# Designing an antibody Fv against a charged helical surface

The site on stage III sporulation protein D from Eubacteriales posed a problem of mixed chemistry. Its largely helical surface placed a cluster of arginines near acidic, polar and a few hydrophobic side chains. Covering such a surface strips water from charged groups, a cost that a binder has to recover through new interactions.

Target sequence: MERWAYEYFRRCEIEERCKQEAEWLLDHPKDGVRKIAGEFCISKSQVHRDLHELKHIDDDLYIQCRNILRRHRRSR

Starting Fv: VH: QVQLVQSGAEVKKPGASVKVSCKASGYTVDDYDMHWVRQAPGQGLEWMGRIYFDTGYTKYAPRLQDRVTMTRDTSTSTVYMELSSLRSEDTAVYYCARDDIGTLDYWGQGTTVTVSS VL: DVVMTQSPLSLPVTLGQPASISCKSSQSLLSSDGYNYLNWFQQRPGQSPRRLIYEGSNRGSGVPDRFSGSGSGTDFTLKISRVEAEDVGVYYCMQLLKSPFTFGQGTRLEIK

Structure prediction before any mutation:
């Protein structure tokens, strides 16, 4: 596999993971970063990085996720 | 408590640039985003863009994205909006507004920008 | 772009009578998180906009209870139960779900 093709597929995988985490959070808006980490078998730090990556992938989706998480902080 | 104080009125010629400031006080600025909205004389409101205060990341209205730049200064809790290549149709009152989870809960006093030959 | 359509655009009202303003969006504003990203603002003559309603139906801090919002998805209504002289101004709905964020055309409320 040529390097440009490997990097392209790797980028697509990262983008799909970020979107799946976002869609899961939208479908489960009461859940926090810890629950997402468990569901996707990744660290909480990776969830935070993936959600921030959404700004470059789909900013509207990022804002919706950020709104959910901000509501959690304010409701406690 | 929460205050958004904008810079003073500006008069510009076509082709110039204008930079409007919005100083935030009375809250933790990193927890909120800032929007810019303008209003031409006798007209409705037009969204120009948004800046995330914590990261400096921006999103602009497509109609303006080639001409608008938004920045922030973390040390002074201030957001800036710069509009270049000014035209007469850019004559408007420019507002900053704080975003609190999908609502614009506080607005600046407005800055009048007049573009005339 | 999400198109926001207000009606009526001009609303003369007698003091003490109710007023009702409609806002319709070209796309649903109900997010999967369960919230409507629809806001109402009041702009009195010569002033900045002021938030009245957020999330379709919640009153902002300091907003009198004669103001109420209702609706979900694409159809929203702002009601004033008894219009007072200080209610003169222009009312805007705004969606904050999908960029570019968009306002309705505005409804100018006047006392007859």
């Amino acid at each position: 596999m040529e390097r440009w093709a490997y990097e392209y597929f790797r980028r697509c995988e990262i983008e799909e993971r970020c979107k799946q985490e976002a869609e899961w959070l939208l479908d489960h808006p009461k859940d926090g970063v810890r629950k997402i980490a468990g569901e996707f078998c990744i660290s909480k730090s990776q969830v935070h990085r993936d959600l921030h990556e959404l700004k470059h992938i789909d900013d509207d989706l990022y804002i919706q996720c950020r709104n959910i998480l901000r509501r959690h902080r304010r409701s406690r | 408590q929460v205050q958004l104080v904008q810079s003073g009125a500006e008069v510009k010629k076509p082709g110039a640039s204008v930079k409007v400031s919005c100083k935030a006080s009375g809250y933790t600025v990193d927890d909120y985003d800032m929007h810019w909205v303008r209003q031409a004389p006798g007209q409705g409101l037009e969204w120009m863009g948004r800046i995330y205060f914590d990261t400096g990341y921006t999103k602009y209205a497509p109609r303006l994205q080639d001409r608008v730049t938004m920045t922030r200064d973390t040390s002074t809790s201030t957001v800036y909006m710069e509009l270049s290549s000014l035209r007469s149709e850019d004559t408007a009152v420019y507002y900053c507004a704080r975003d609190d989870i999908g609502t614009l809960d506080y607005w600046g006093q407005g800055t009048t920008v007049t573009v005339s030959s | 772009d999400v198109v926001m359509t207000q009606s009526p655009l001009s609303l003369p009202v007698t003091l003490g009578q109710p007023a009702s303003i409609s806002c319709k969006s070209s796309q649903s504003l109900l997010s999967s998180d369960g919230y409507n990203y629809l806001n109402w603002f009041q702009q009195r003559p010569g002033q900045s906009p002021r938030r009245l309603i957020y999330e379709g139906s919640n009153r902002g801090s300091g907003v009198p209870d004669r103001f109420s919002g209702s609706g979900s998805g694409t159809d929203f209504t702002l009601k004033i139960s008894r219009v007072e002289a200080e209610d003169v101004g222009v009312y805007y709905c705004m969606q904050l779900l999908k960029s570019p964020f968009t306002f309705g055309q505005g409804t100018r409320l006047e006392i007859k």

All structures and binding effects here were predicted by computation, and none was measured. Residues are numbered sequentially along each chain, without an antibody numbering scheme, and binder residues are marked VH or VL. Each variant was compared with the reference, the best design so far, and its swaps were carried forward only if it became the new reference.

## VL S32D/Y37E

VL S32 grazed target L26 and P29, while VL Y37 lay against target N67 and hydrogen-bonded to N67 and R71. Making both acidic was computed to be strongly unfavorable. No reliable pose emerged, so contacts could not explain the loss.

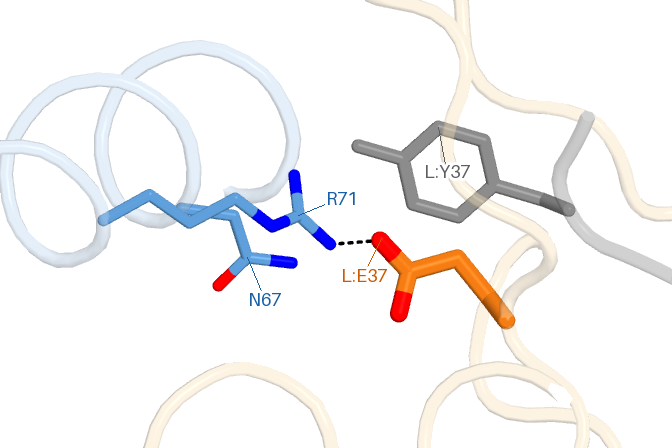
VL Y37E is shown near target N67 and R71, with the old side chain gray, the new one orange and target residues blue. Each close-up shows one of several predicted models, with close polar atoms joined by dashes; only those that persist from model to model count as bonds in the text.

## VL Y37W

The same tyrosine, with its hydrogen bonds to target N67 and R71, was next replaced by tryptophan. Predicted affinity increased, and this variant became the reference. VL W37 still rested on N67 but made neither hydrogen bond, and VL D33 gained contact with target P29. A broader aromatic surface apparently mattered more than the hydroxyl.

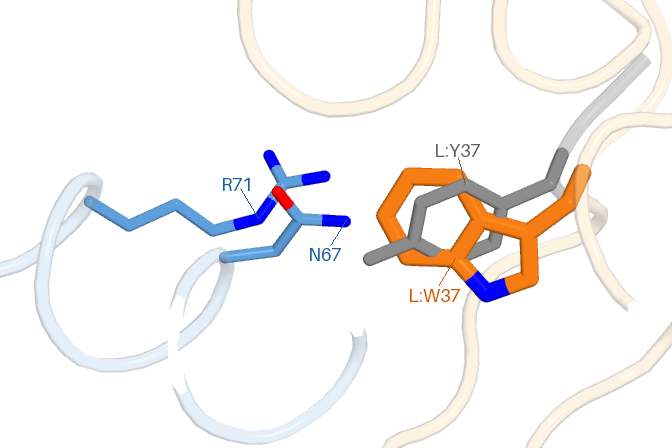
VL Y37W is shown beside target N67 and R71.

## VH G102N

VH G102, in CDR-H3, only brushed target N67. The swap to asparagine was predicted to weaken binding. A hydrogen bond to N67 formed, but VL W37 lost its packing there and VH D54 lost its salt bridge to target R66. The added side chain may have crowded its neighbors.

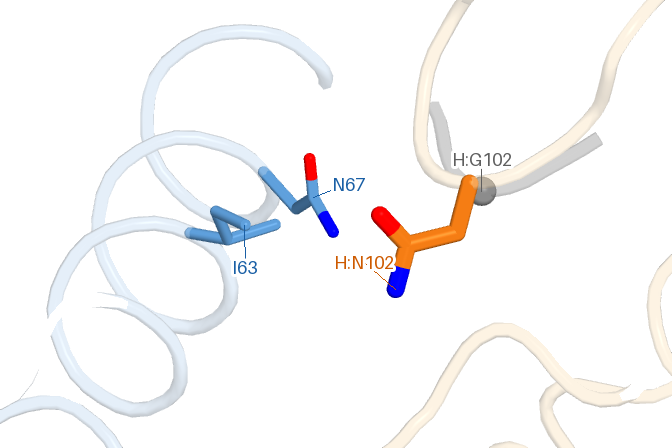
VH G102N appears with target I63 and N67.

## VH D100H and VL Y35W

VH D100 formed a salt bridge with target R74, and VL Y35 lay against target R71. With both swapped, the variant was expected to be a much weaker binder. It could not be placed with confidence. Loss of the charge pair was a plausible cause, though the larger ring could also have contributed.

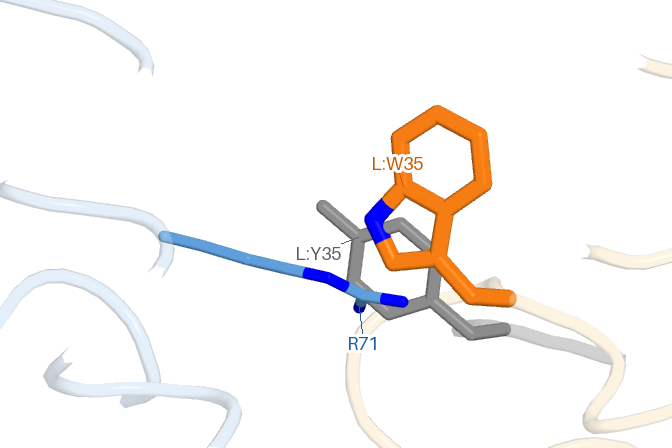
VL Y35W is drawn next to target R71.

## VH Y32F/R50S

VH Y32 contacted target R74, while VH R50 paired with target D59 and leaned on I63. Predicted affinity decreased sharply. VH F32 kept the R74 contact, but VH S50 had no stable partner, and VH K59 picked up a salt bridge to D59. This suggested that losing arginine was the costlier change, although neither swap was tested alone.

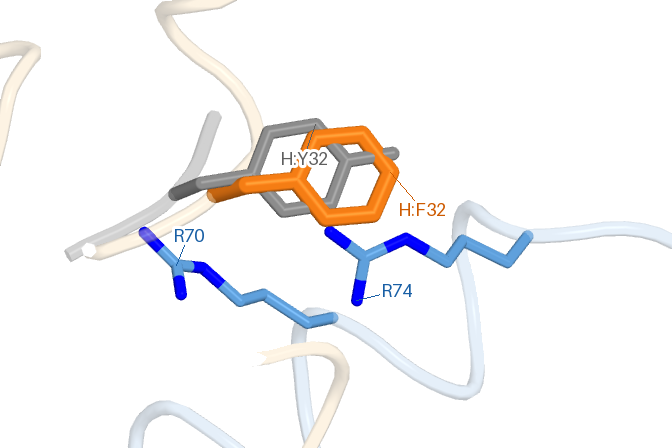
VH Y32F is shown with target R70 and R74.

## VH I101S and VL W37Y

VH I101 nestled among target N67, R70, R71 and R74, and VL W37 touched N67. Introducing serine and restoring tyrosine was computed to be unfavorable. Both new residues contacted N67 and hydrogen-bonded to R71, the serine through a backbone interaction. Other polar contacts appeared too, but they seemingly did not repay the lost packing against the arginines.

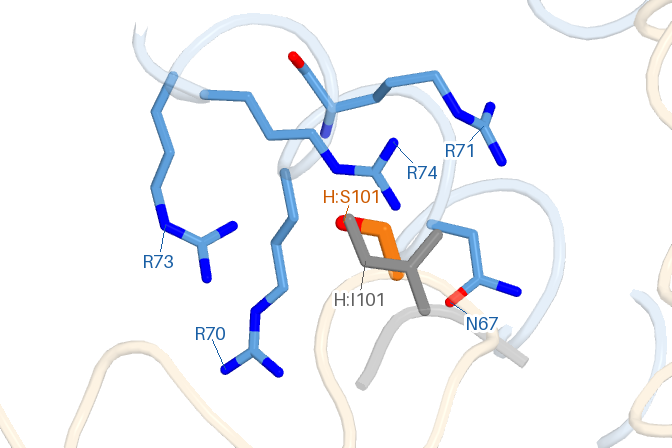
VH I101S appears among target N67, R70, R71 and R74.

## VH D33S/I101R

VH D33 made salt bridges with target R66 and R70, close to where VH I101 met the arginine cluster. The paired swaps were predicted to weaken binding greatly, and no dependable pose was found. Removing an acid and adding a base probably worked against this positive patch.

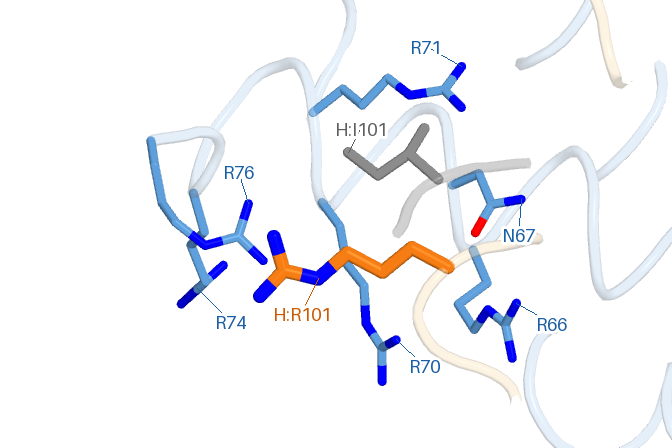
VH I101R is shown near target R66, N67, R70, R71 and R74.

## VH K59S

VH K59 made only glancing contact with target D59. With serine in its place, predicted affinity decreased. VH S59 hydrogen-bonded to D59, and VL S32 to the backbone of target L26. However, target R66 lost its bridge to VH D54 and lay near the like-charged VH R50. A neutral hydroxyl may have suited target D59 less than a nearby positive charge.

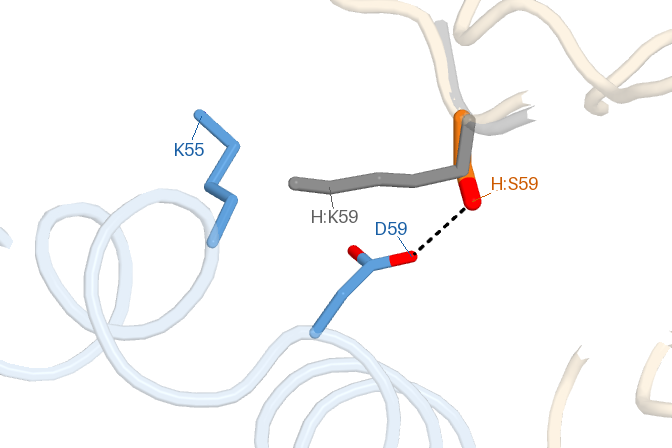
VH K59S is drawn with target K55 and D59.

## VH R50Y and VL D33F

VH R50 engaged target D59 and I63, while VL D33 sat against target P29 and I68. Aromatic swaps at both positions were computed to be highly unfavorable. Without a trustworthy pose, the effects of lost charge and added bulk could not be separated.

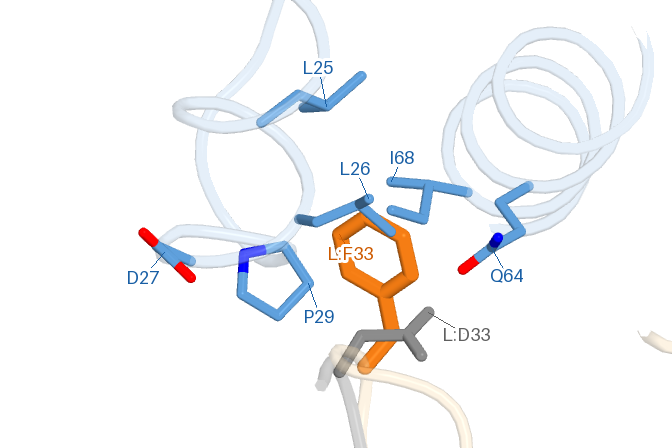
VL D33F, overlaid on the earlier design's pose, is shown near target L26, P29 and I68.

## VH D33L/I101S

These swaps replaced the acid that bridged target R66 and R70 and the isoleucine that touched N67, R70, R71 and R74. Predicted affinity decreased steeply, and the binding geometry was uncertain. The arginine cluster had probably lost a countercharge and a packing partner at once.

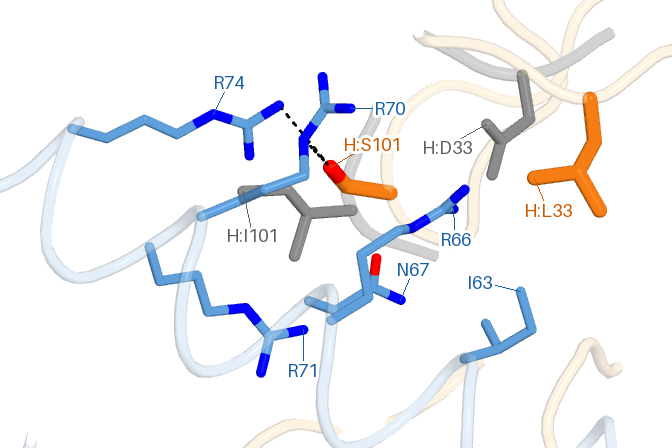
VH D33L/I101S is shown with target I63, R66, N67, R70, R71 and R74.

## VH I101H and VL Y35Q

VH I101 and VL Y35 both pressed against target R71, with the isoleucine also reaching N67, R70 and R74. This variant was expected to be a far weaker binder. No convincing complex was modelled, but polar replacements may have been poor substitutes for those packing surfaces.

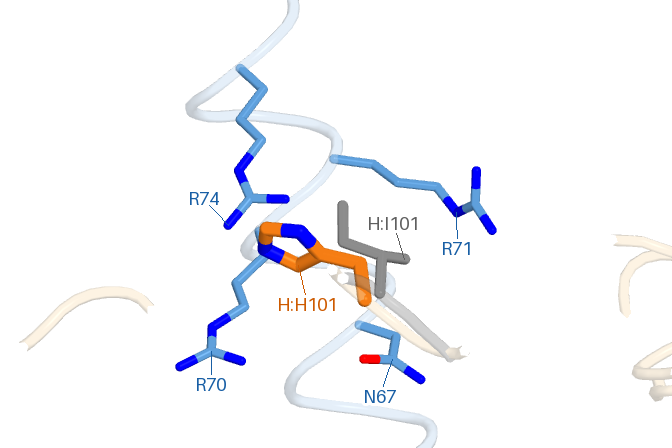
VH I101H, superimposed on the earlier design's pose, appears beside target N67, R70, R71 and R74.

## VH I101W and VL E55W

Tryptophan replaced both VH I101, amid the target arginines, and VL E55, which formed a salt bridge with target R71. The combination was predicted to weaken binding severely. Its pose remained unresolved, leaving excess bulk and the missing acid as possible causes.

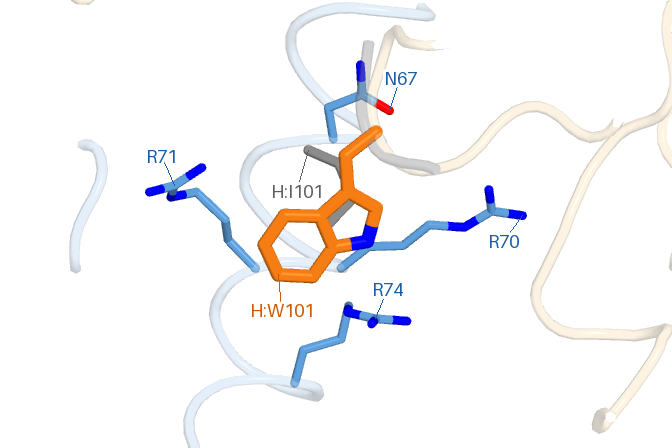
VH I101W is drawn among target N67, R70, R71 and R74.

## VH I101H

Here histidine alone replaced the isoleucine lying against target N67, R70, R71 and R74. The swap was computed to be strongly unfavorable, again without a reliable pose. Histidine therefore sufficed for a large loss even with VL Y35 intact. Its flat, polar ring likely fitted this spot worse than an aliphatic chain.

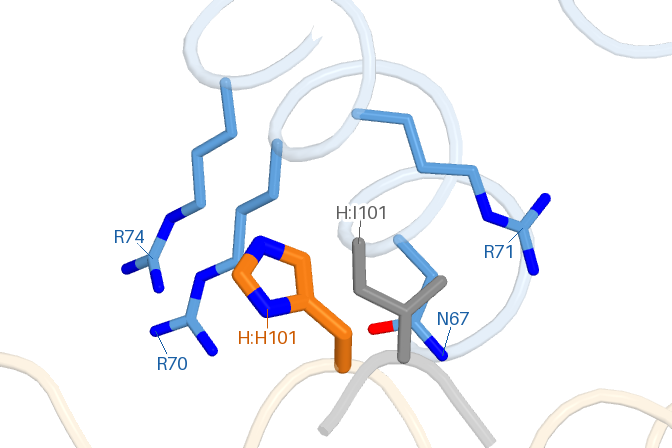
VH I101H is shown with target N67, R70, R71 and R74.

## VH T55D and VL F101Y

VH T55 had no persistent target contact, and VL F101 just reached target I63. Together the swaps were predicted to strengthen binding, and both entered the reference. VH D55 formed a salt bridge with target K55 and a hydrogen bond with H52, while VL Y101 only skimmed target D60 and I63.

Elsewhere, the bridges from VH D33 to target R70 and from VH D54 to target R66 disappeared, as did a hydrogen bond from VL S99 to target D60. The new acid offered a plausible explanation for the net gain, but its effect was not isolated.

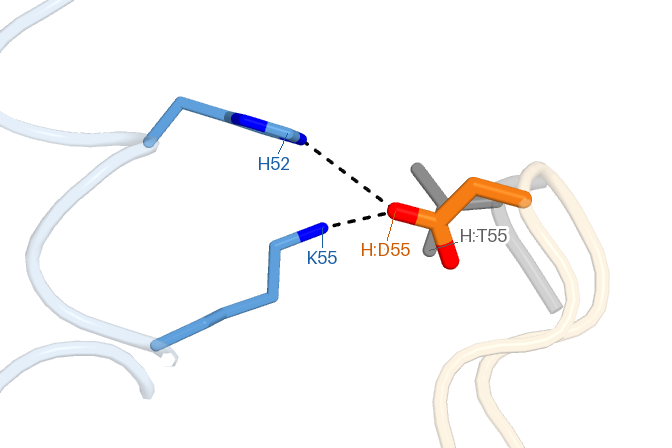
VH T55D appears next to target H52 and K55.

## VH F53D/I101L

VH F53 lacked a steady partner, whereas VH I101 contacted target N67, R70, R71 and R74. Predicted affinity increased, making this variant the reference. VH D53 bridged target R66 and R70, and VH L101 kept the packing on all but R71. Salt bridges also formed from VH D54 to target K55 and from VH K59 to target D59, while VL W37 lost contact with target N67. The pair probably added countercharge while preserving an aliphatic surface, though each swap's share was unknown.

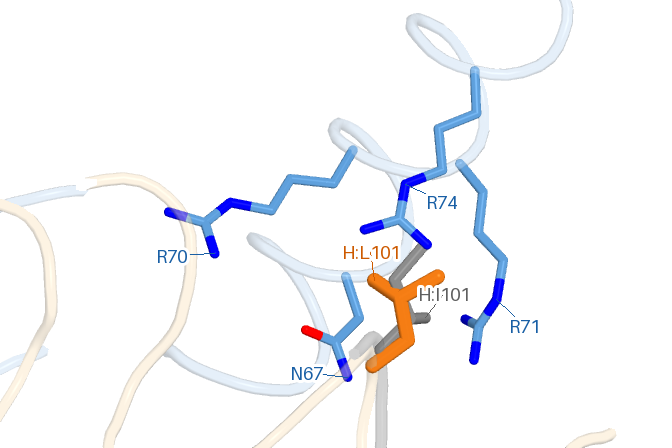
VH I101L is shown among target N67, R70, R71 and R74.

## VL S31R

VL S31 lightly touched target Q64. The arginine variant was expected to be a weaker binder. VL R31 packed against Q64 and VL W37 regained target N67, but VH D55 lost its hydrogen bond to target H52 and VL D33 lost contact with target L26. Those losses, or extra positive charge near a basic surface, may have outweighed the gains.

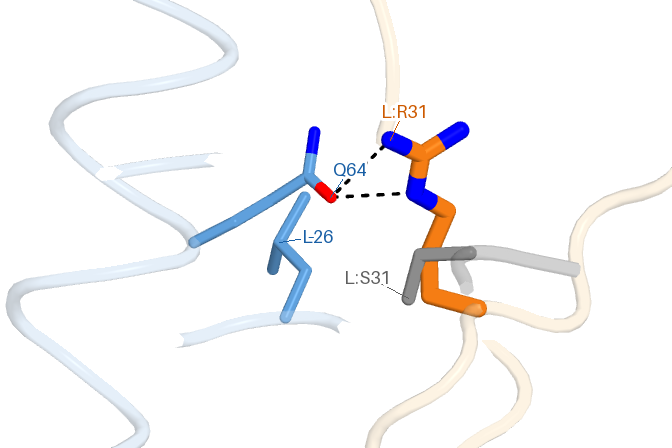
VL S31R is drawn beside target L26 and Q64.

## VH R50K/Y52L

In the reference, VH R50 lay on target I63, close to the like-charged R66. VH Y52 contacted target K55, Y62 and I63 and hydrogen-bonded to D59. Predicted affinity was essentially unchanged by the swaps, so the reference was retained. VH K50 bridged target D59 and D60, while VH L52 kept only the K55 and Y62 contacts. Better charge pairing may have offset the loss of the tyrosine's other interactions.

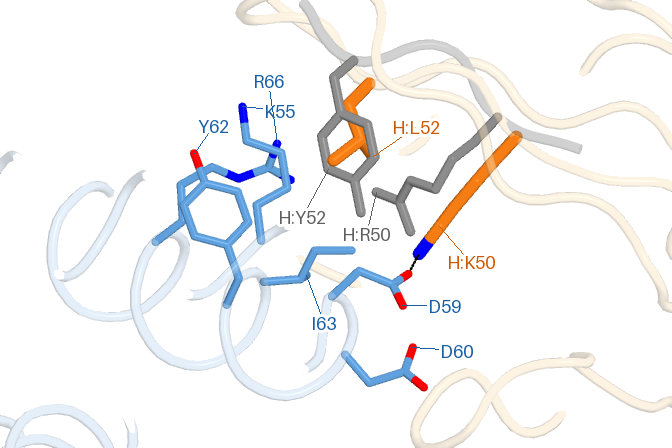
VH R50K/Y52L is shown with target K55, D59, D60, Y62, I63 and R66.

## The final design and what the target favored

The best design carried VH F53D/T55D/I101L and VL Y37W/F101Y. Its interface was modelled with confidence, and it was expected to be a much stronger binder than the starting Fv.

Final Fv: VH: QVQLVQSGAEVKKPGASVKVSCKASGYTVDDYDMHWVRQAPGQGLEWMGRIYDDDGYTKYAPRLQDRVTMTRDTSTSTVYMELSSLRSEDTAVYYCARDDLGTLDYWGQGTTVTVSS VL: DVVMTQSPLSLPVTLGQPASISCKSSQSLLSSDGYNWLNWFQQRPGQSPRRLIYEGSNRGSGVPDRFSGSGSGTDFTLKISRVEAEDVGVYYCMQLLKSPYTFGQGTRLEIK

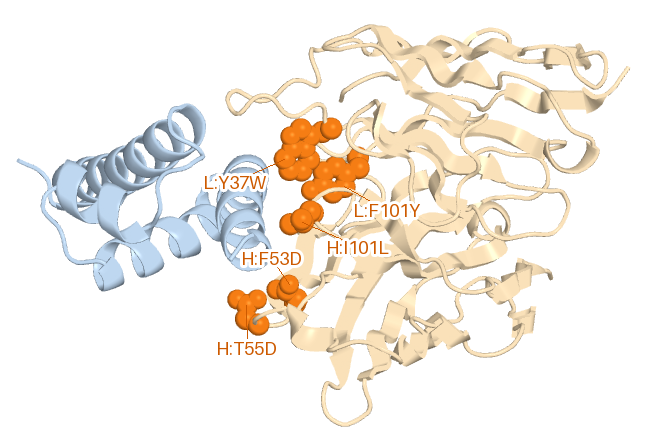
The final complex is shown with the target pale blue, the binder pale orange and side chains that differ from the start as orange spheres.

The predictions favored acids facing the target's basic residues. In the final interface, VH D33 and D53 met target R66, with VH D53 also reaching R70. VH D54 and D55 met target K55, VH D100 met target R74, and VL E55 met target R71. Near the target's acidic D59 the preference reversed, toward lysine at VH 59 and, less certainly, a basic side chain at VH 50.

They also favored packing alongside those charges: isoleucine or leucine at VH 101 against the arginine cluster, and tryptophan at VL 37, which ended on target I63 and Q64. VH Y52, VH Y57 and VL Y35 supplied further aromatic contact.

The predictions argued against histidine at VH 101 and, from paired swaps only, against serine, arginine or tryptophan there and against removing the acids that faced target arginines. They also disfavored asparagine at VH 102 and arginine at VL 31, where a new local contact came with losses elsewhere in the interface.